The target was the bacterial [ribosomal protein bS18]-alanine N-acetyltransferase, which acetylates the amino terminus of that ribosomal protein. The site comprised a β-strand, a neighbouring helix and the adjoining loops.

Target sequence: MKEGDLPYILEIENVSFPNPWHEITFRGEIYNQPISYPFVIIFKPQKKIIGYLVFWQIKERMQINNIAIHPDYRRMGIAEAVLHQVLSEVRMGEIKFVTLEVRPSNIAARTLYNKLGFDVLGIKENYYHDPPEPALVMGKKL

Starting minibinder, 71 residues: GTRRPNESPEDEEGDKLSPEEQMKRWEEMEAKRAKWLEEVRKGGDPEEVRKMEAEVRKMLLAFIIVEQYRN

Predicted structure:
């Protein structure tokens, strides 16, 4: 992910989440090395950004902070395929545990994470805003 | 007489194909995905369904790049 990608990323972000990240948040991820891994997902035939994945790695832990796919490319299993591959690759390194937060109302994301073997570990009250929701904390051992 | 079978070199297909040819292969992947989903709906053999899913996933990943930087 580079600064030049941000207009395309924000277009996707703004139609994907009820309280979307701002540009400054994505800039923070681009420059938060060595902790942040902000990836873009590109559709080769058209060289088009169709999604992104942002995660942190701290020692043996990975935290998925954001993932989204352009609406015209959803329901094709792209997010699942990308996460399956990324988790397979980080498993060969030092990562042993992956966590994330998700809105309970985000059924599509929860279904995806369940398919990938994540389980609910807990709840963070008063976590999300506009609209307010707790966060489900989900995790997977690699 | 010795006769050798003709074998197509199919390595690195994405590097050789035009965007139009890549879109045709994308459509082939979509057709395979539709076939896999039909087997899921029919309650096909779980092991065969998993193999079809893995094949579709591999085909799908051939059409995308996941990268941290674009230089």
């Amino acid at each position: 992910m580079k600064e030049g990608d941000l207009p395309y990323i924000l277009e996707i972000e703004n139609v994907s989440f009820p309280n979307p990240w701002h540009e400054i948040t994505f800039r923070g991820e681009i420059y938060n090395q060595p902790i942040s891994y902000p990836f873009v997902i590109i559709f080769k035939p058209q060289k088009k950004i169709i999604g992104y994945l942002v995660f942190w790695q701290i020692k043996e832990r990975m935290q998925i902070n954001n993932i989204a796919i352009h609406p015209d490319y959803r329901r094709m299993g792209i997010a699942e395929a990308v996460l399956h591959q990324v988790l397979s690759e980080v498993r060969m390194g030092e990562i042993k545990f992956v966590t994330l937060e998700v809105r309970p109302s985000n059924i599509a994301a929860r279904t995806l994470y369940n398919k990938l073997g994540f389980d609910v570990l807990g709840i963070k009250e008063n976590y999300y805003h506009d609209p307010p929701e707790p966060a489900l904390v989900m995790g997977k051992k690699l | 007489g010795t006769r050798r079978p003709n074998e197509s070199p199919e390595d690195e297909e994405g590097d050789k194909l035009s965007p139009e040819e890549q879109m045709k292969r994308w459509e082939e992947m979509e057709a395979k995905r539709a076939k896999w989903l039909e087997e899921v709906r029919k309650g096909g053999d779980p092991e065969e369904v998993r193999k079809m899913e893995a094949e579709v996933r591999k085909m799908l990943l051939a059409f995308i790049i996941v990268e941290q930087y674009r230089n």

The binder paired its C-terminal strand with the target's strand at Val40 and Ile42, and laid two helices against the surrounding surface. All structures and binding effects described here were computed rather than measured. Each mutant was made from, and compared with, the best design up to that point, called the reference.

## Val66→Phe/Gln68→Asp

Both of these binder strand residues touched target Phe39, and Val66 also touched target Val82. With the double mutation, predicted binding came out about equal to the reference, which was retained. Those contacts persisted and Phe66 reached target Gln85, suggesting room for a ring but no net benefit from the pair.

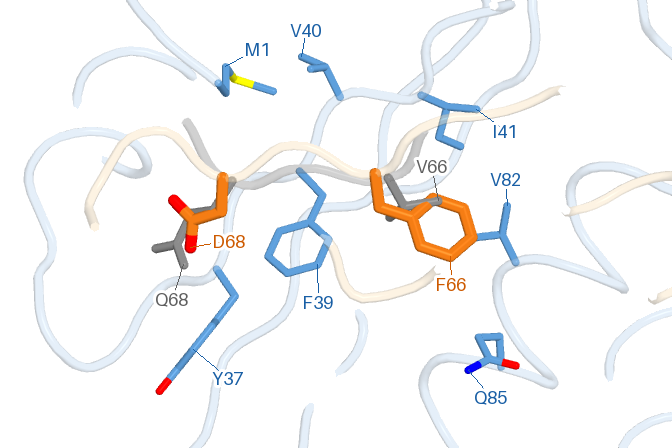
Val66→Phe/Gln68→Asp near target Phe39, Val82 and Gln85, with old side chains gray, new ones orange and target residues blue. Only one of the repeated predictions is pictured each time, with dashes for its possible hydrogen bonds; the discussion ignores those that don't recur across predictions.

## Phe63→Asn

Binder Phe63, in the third helix, lay against target Phe43 and Pro45 and shared a backbone hydrogen bond with target Lys44. When Asn was substituted, computed binding stayed flat, and the reference stood. The ring's packing disappeared, but the backbone bond survived and binder Asp11 gained a salt bridge to Lys44, possibly in compensation.

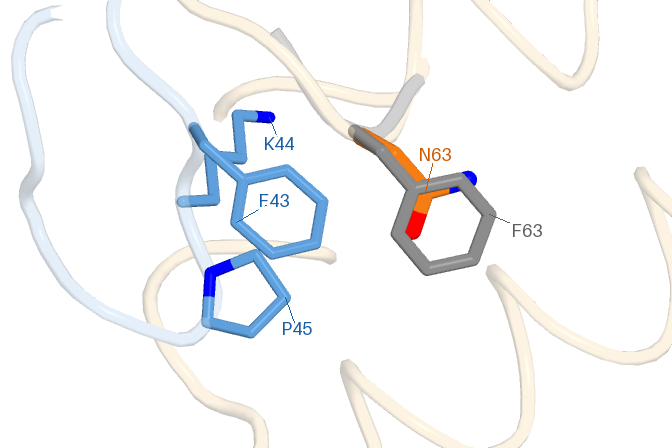
Phe63→Asn beside target Phe43, Lys44 and Pro45.

## Pro5→Leu

Pro5, in a binder loop, had no lasting contact with the target. Its mutation to Leu was a predicted improvement and became the reference. Leu5 settled against target Phe39, while binder Met23 lost contact with target Phe43. Covering more of the Phe39 ring probably supplied the gain.

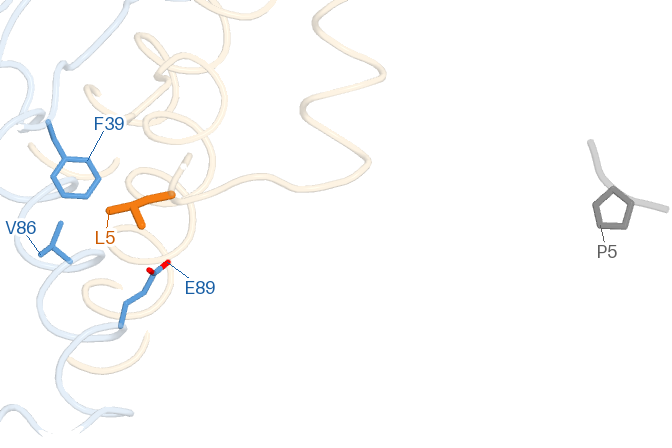
Pro5→Leu near target Phe39, Val86 and Glu89, with the old binder overlaid on the new pose.

## Ile64→Thr

In the reference, Ile64 of the binder strand touched target Ile78. With Thr, modelled binding came out weaker, and the mutation was dropped. Thr64 met target Ile41 instead, and binder Leu60 and Phe63 each lost a packing partner. A smaller, polar side chain seemed ill suited to these hydrophobic surroundings.

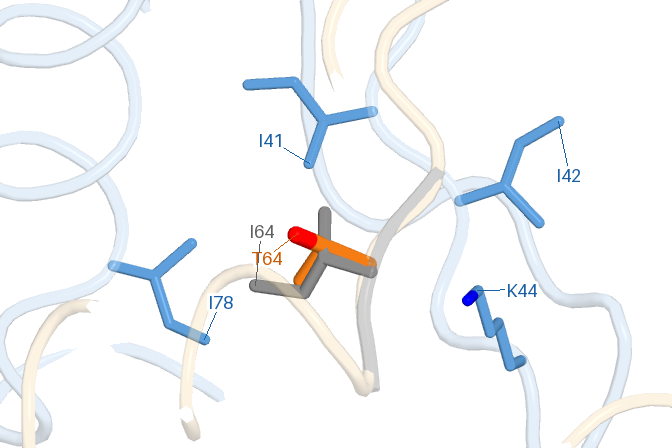
Ile64→Thr near target Ile41, Ile42 and Ile78.

## Asp11→Lys

Asp11, in the binder's first helix, formed a salt bridge with target Lys44. When its charge was reversed, predicted binding hardly moved, and Asp was kept. Two positive charges now lay close together, while binder Leu5 gained contact with target Glu89. The salt bridge apparently contributed little, as is common for ion pairs exposed to water.

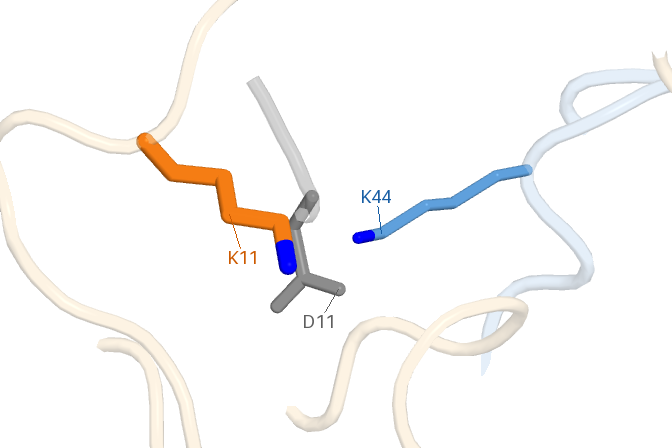
Asp11→Lys beside target Lys44, with the old binder overlaid on the new pose.

## Leu60→Ile/Phe63→Asn

In the binder's third helix, Leu60 touched target Gly77 and Ile78, and Phe63 covered target Phe43 and Pro45. The pair registered as a computed improvement and became the reference. Ile60 added target Ala81 to its contacts, and Asn63 kept only the backbone bond to target Lys44. Binder Met23 regained Phe43, binder Gln22 reached Lys44, and binder Asp11 traded its salt bridge for a backbone hydrogen bond. Since Asn63 alone had been neutral, Ile60 was the likelier cause, although it was never tested separately.

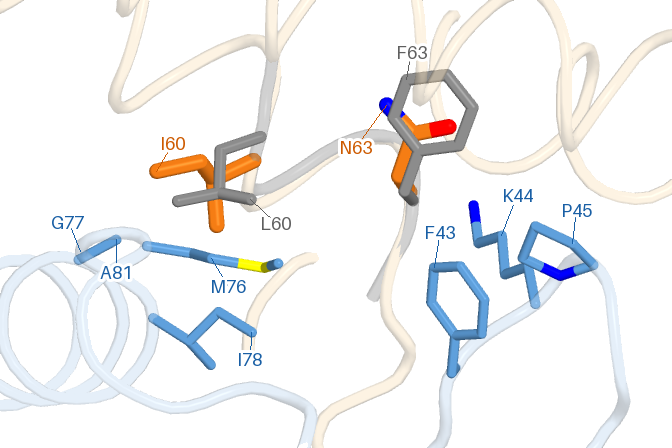
Leu60→Ile/Phe63→Asn near target Phe43, Pro45, Gly77, Ile78 and Ala81.

## Gly14→Val

Gly14, in the binder's first helix, made no consistent target contact. With Val, predicted binding came out stronger, and the mutant became the reference. Val14 only grazed target Lys44, and binder Arg70 lost a hydrogen bond to target Ser36, so the contacts did not explain the gain. Replacing a flexible glycine may have steadied the helix.

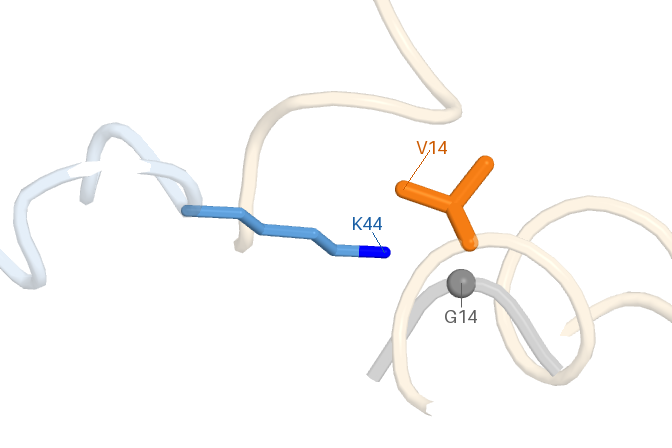
Gly14→Val near target Lys44.

## Ile60→Phe

Binder Ile60 rested on target Gly77, Ile78 and Ala81. When Phe took its place, computed binding fell sharply, and Ile was kept. The binder shifted, bringing Phe60 against target Phe43, Tyr73 and Met76 and pulling binder Gln22 off target Lys44 and Pro45. The ring was probably too bulky for the original seat.

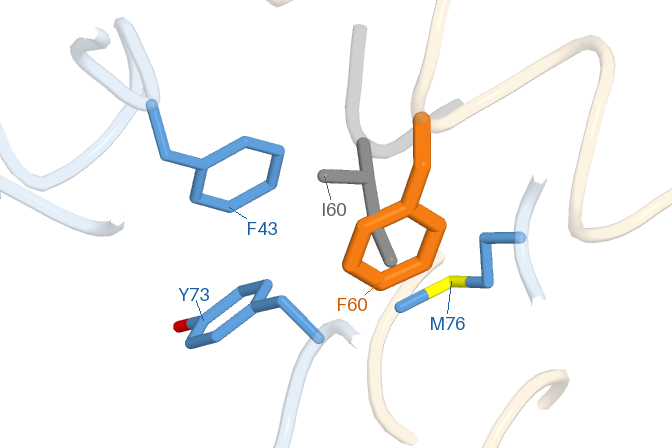
Ile60→Phe near target Phe43, Tyr73 and Met76, with the old binder overlaid on the new pose.

## Leu5→Val

Binder Leu5 lay against target Phe39. Shortening it to Val brought essentially no predicted change, and Leu remained. Val5 touched target Phe39, Gln85 and Val86, suggesting that a smaller aliphatic group could cover this patch equally well.

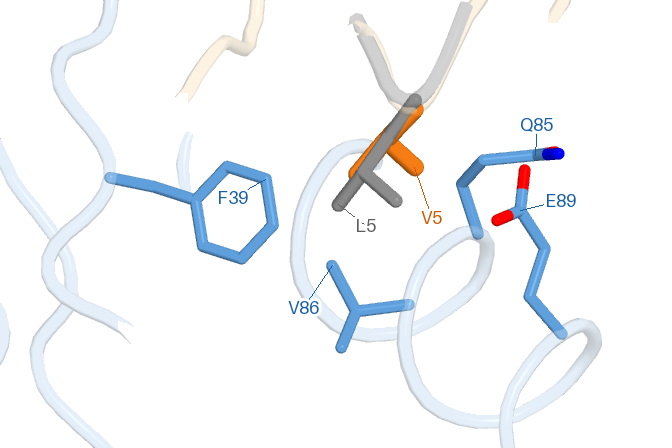
Leu5→Val near target Phe39, Gln85, Val86 and Glu89.

## Ile64→Val/Ile65→Glu

On the binder strand, Ile64 now touched target Ile41 and Phe43, while Ile65 touched target Lys44 and paired with the backbone of target Ile42. With both mutations, modelled binding came out weaker, and neither was kept. Val64 lost Phe43, whereas Glu65 preserved its predecessor's contacts. Reduced hydrophobic packing was a plausible cause, but the two effects could not be separated.

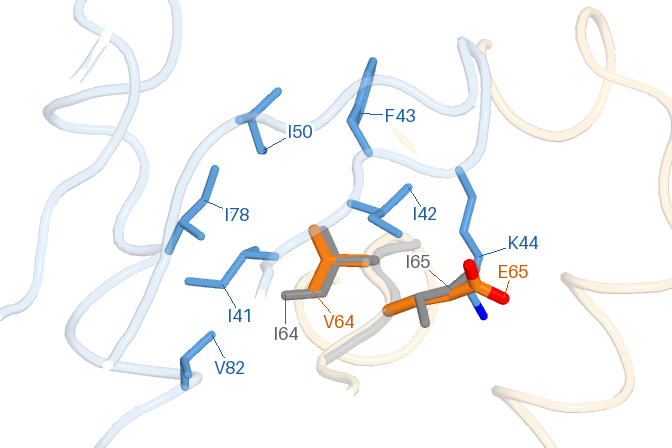
Ile64→Val/Ile65→Glu near target Ile41, Ile42, Phe43 and Lys44.

## Asn71→Gln

The binder's terminal Asn71 brushed target Tyr31 and Gln33. When it was lengthened to Gln, predicted binding stayed level, and the reference stood. Gln71 found no stable partner, so this end of the chain probably mattered little.

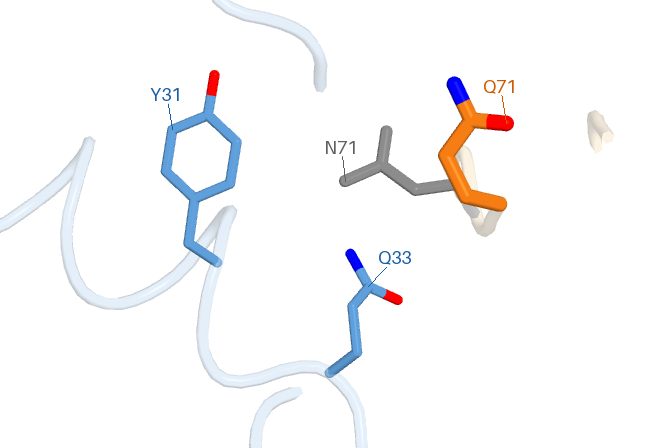
Asn71→Gln near target Tyr31 and Gln33.

## Gln22→Tyr

Gln22, in the binder's second helix, lay against target Lys44 and Pro45. The Tyr mutant was a computed regression and was set aside. Tyr22 touched the same residues, and binder Glu53 gained a salt bridge to target Lys115, leaving the loss unexplained by contacts. A rigid ring may have fitted this loop less well.

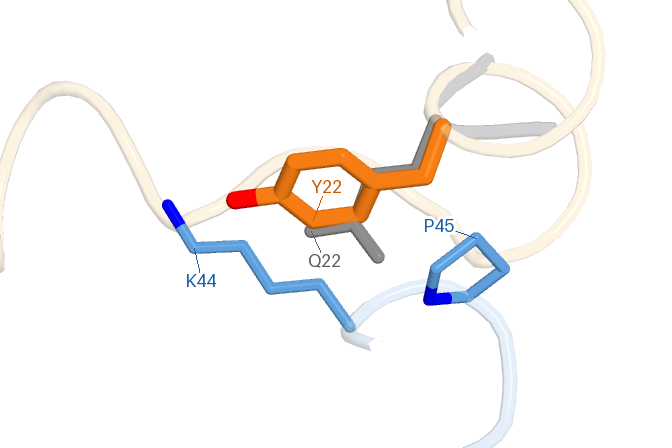
Gln22→Tyr beside target Lys44 and Pro45.

## Gln22→Leu/Glu67→Ile

Binder Gln22 touched target Lys44 and Pro45, while Glu67, on the binder strand, touched target Ile42 and paired with target Val40. With this pair, predicted binding came out weaker, and the reference was unchanged. Leu22 kept both contacts. Ile67 held the backbone bond but lost Ile42, and binder Arg4 approached the like-charged Lys44. Either mutation could have been responsible.

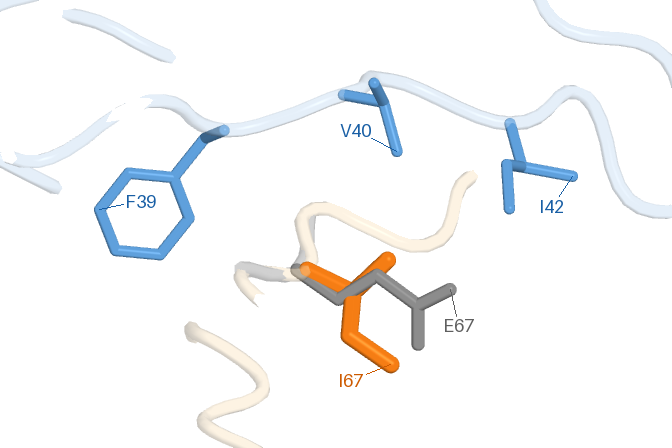
Glu67→Ile near target Phe39, Val40 and Ile42.

## Gln22→Phe

Binder Gln22 offered a flexible, polar side chain to target Lys44 and Pro45. When Phe replaced it, computed binding dropped steeply, and the mutant was discarded. No reliable pose emerged from which to read contacts. Together with the Tyr and Leu mutants, this suggested a preference for a polar, non-aromatic residue.

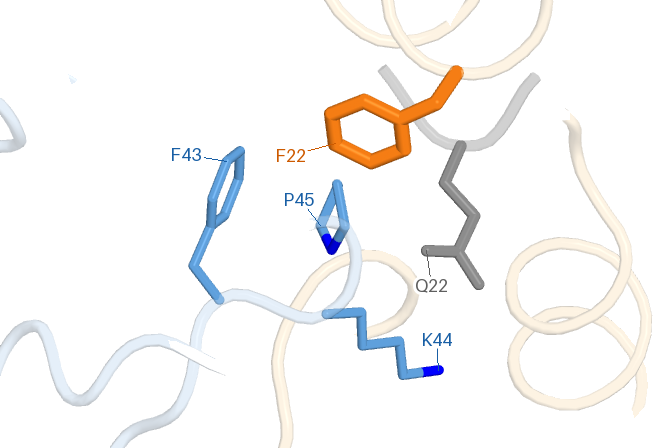
Gln22→Phe near target Phe43, Lys44 and Pro45.

## Asp11→Ser

In the current reference, binder Asp11 held target Lys44 through both a salt bridge and a backbone hydrogen bond. Ser was a predicted improvement and was carried forward. It kept the backbone bond and replaced the salt bridge with another hydrogen bond, while binder Ile65 gained packing against target Ile42. Given that Lys had been neutral here, small size and bonding geometry probably mattered more than charge.

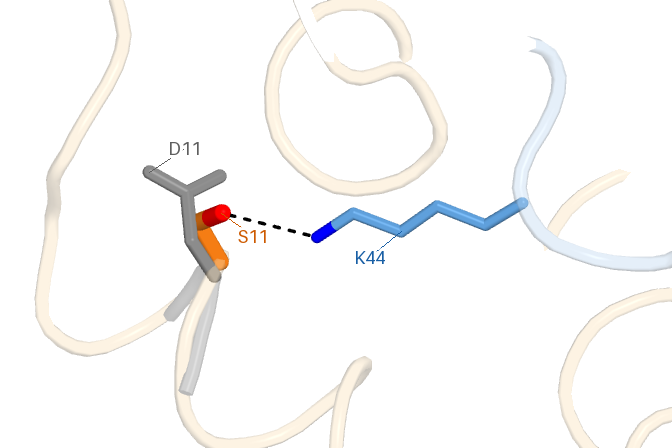
Asp11→Ser beside target Lys44.

## Ile64→Trp

Ile64, on the binder strand, sat against target Ile41 and Phe43. With Trp, modelled binding came out far weaker, and Ile was retained. The mutant could not be placed reliably on the target, so its contacts were unknown. The large indole ring probably overfilled the space that Ile had occupied.

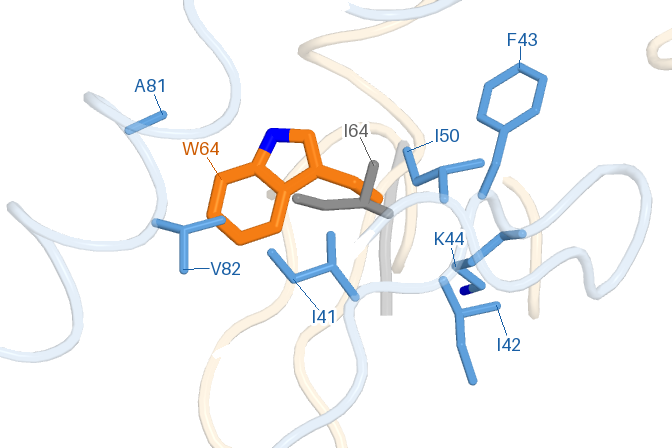
Ile64→Trp near target Ile41, Phe43, Ala81 and Val82.

## Leu5→Ile

Binder Leu5 by now touched target Phe39, Val86 and Glu89. When Ile was substituted, predicted binding stayed about the same, and Leu was kept. Ile5 lost only Glu89, consistent with the hydrophobic contacts being the important ones.

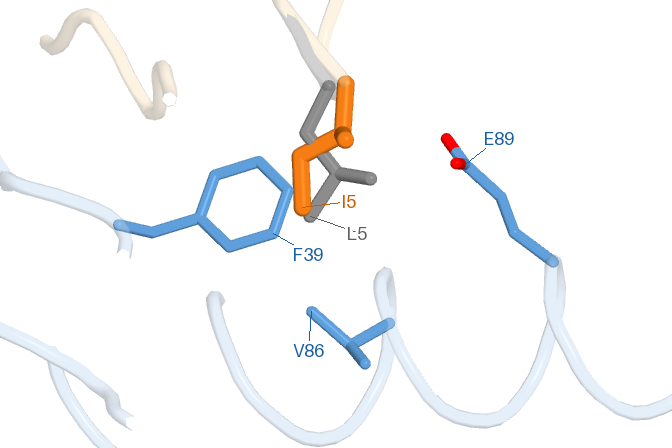
Leu5→Ile near target Phe39, Val86 and Glu89.

## The best design and the target's preferences

The best design carried Pro5→Leu/Asp11→Ser/Gly14→Val/Leu60→Ile/Phe63→Asn. It was predicted to bind far better than the starting minibinder, and its interface was modelled with confidence.

Final sequence: GTRRLNESPESEEVDKLSPEEQMKRWEEMEAKRAKWLEEVRKGGDPEEVRKMEAEVRKMILANIIVEQYRN

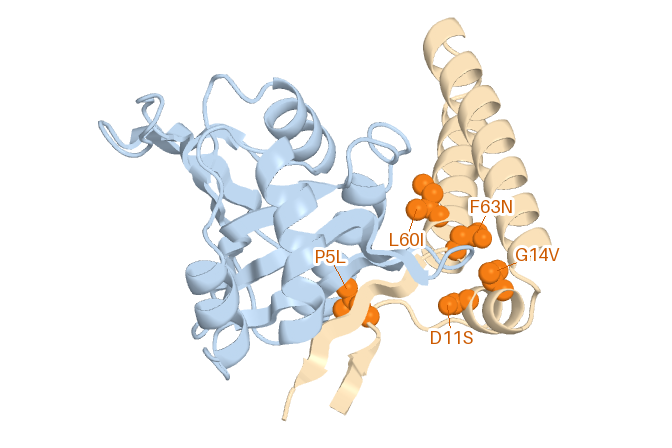
The whole final complex, with the target pale blue, the binder pale orange and the side chains that differ from the start as orange spheres.

The predictions favoured a binder strand paired with the backbone of target Val40 and Ile42, supported by medium-sized aliphatic side chains. Binder position 64 did best with Ile against target Ile41 and Phe43, and position 60 with Ile against target Gly77, Ile78 and Ala81. At position 5, Leu, Val and Ile served about equally over target Phe39. Binder Trp26, Arg33, Arg57 and Leu61 also lined the interface but were never varied.

Around target Lys44, the predictions favoured neutral polar residues on the binder, Ser11 and Gln22, along with Val rather than Gly at position 14. The ring at position 63 appeared dispensable. The changes to avoid were aromatic side chains at binder positions 22, 60 and 64, which produced the largest computed losses, and a smaller, polar residue at 64.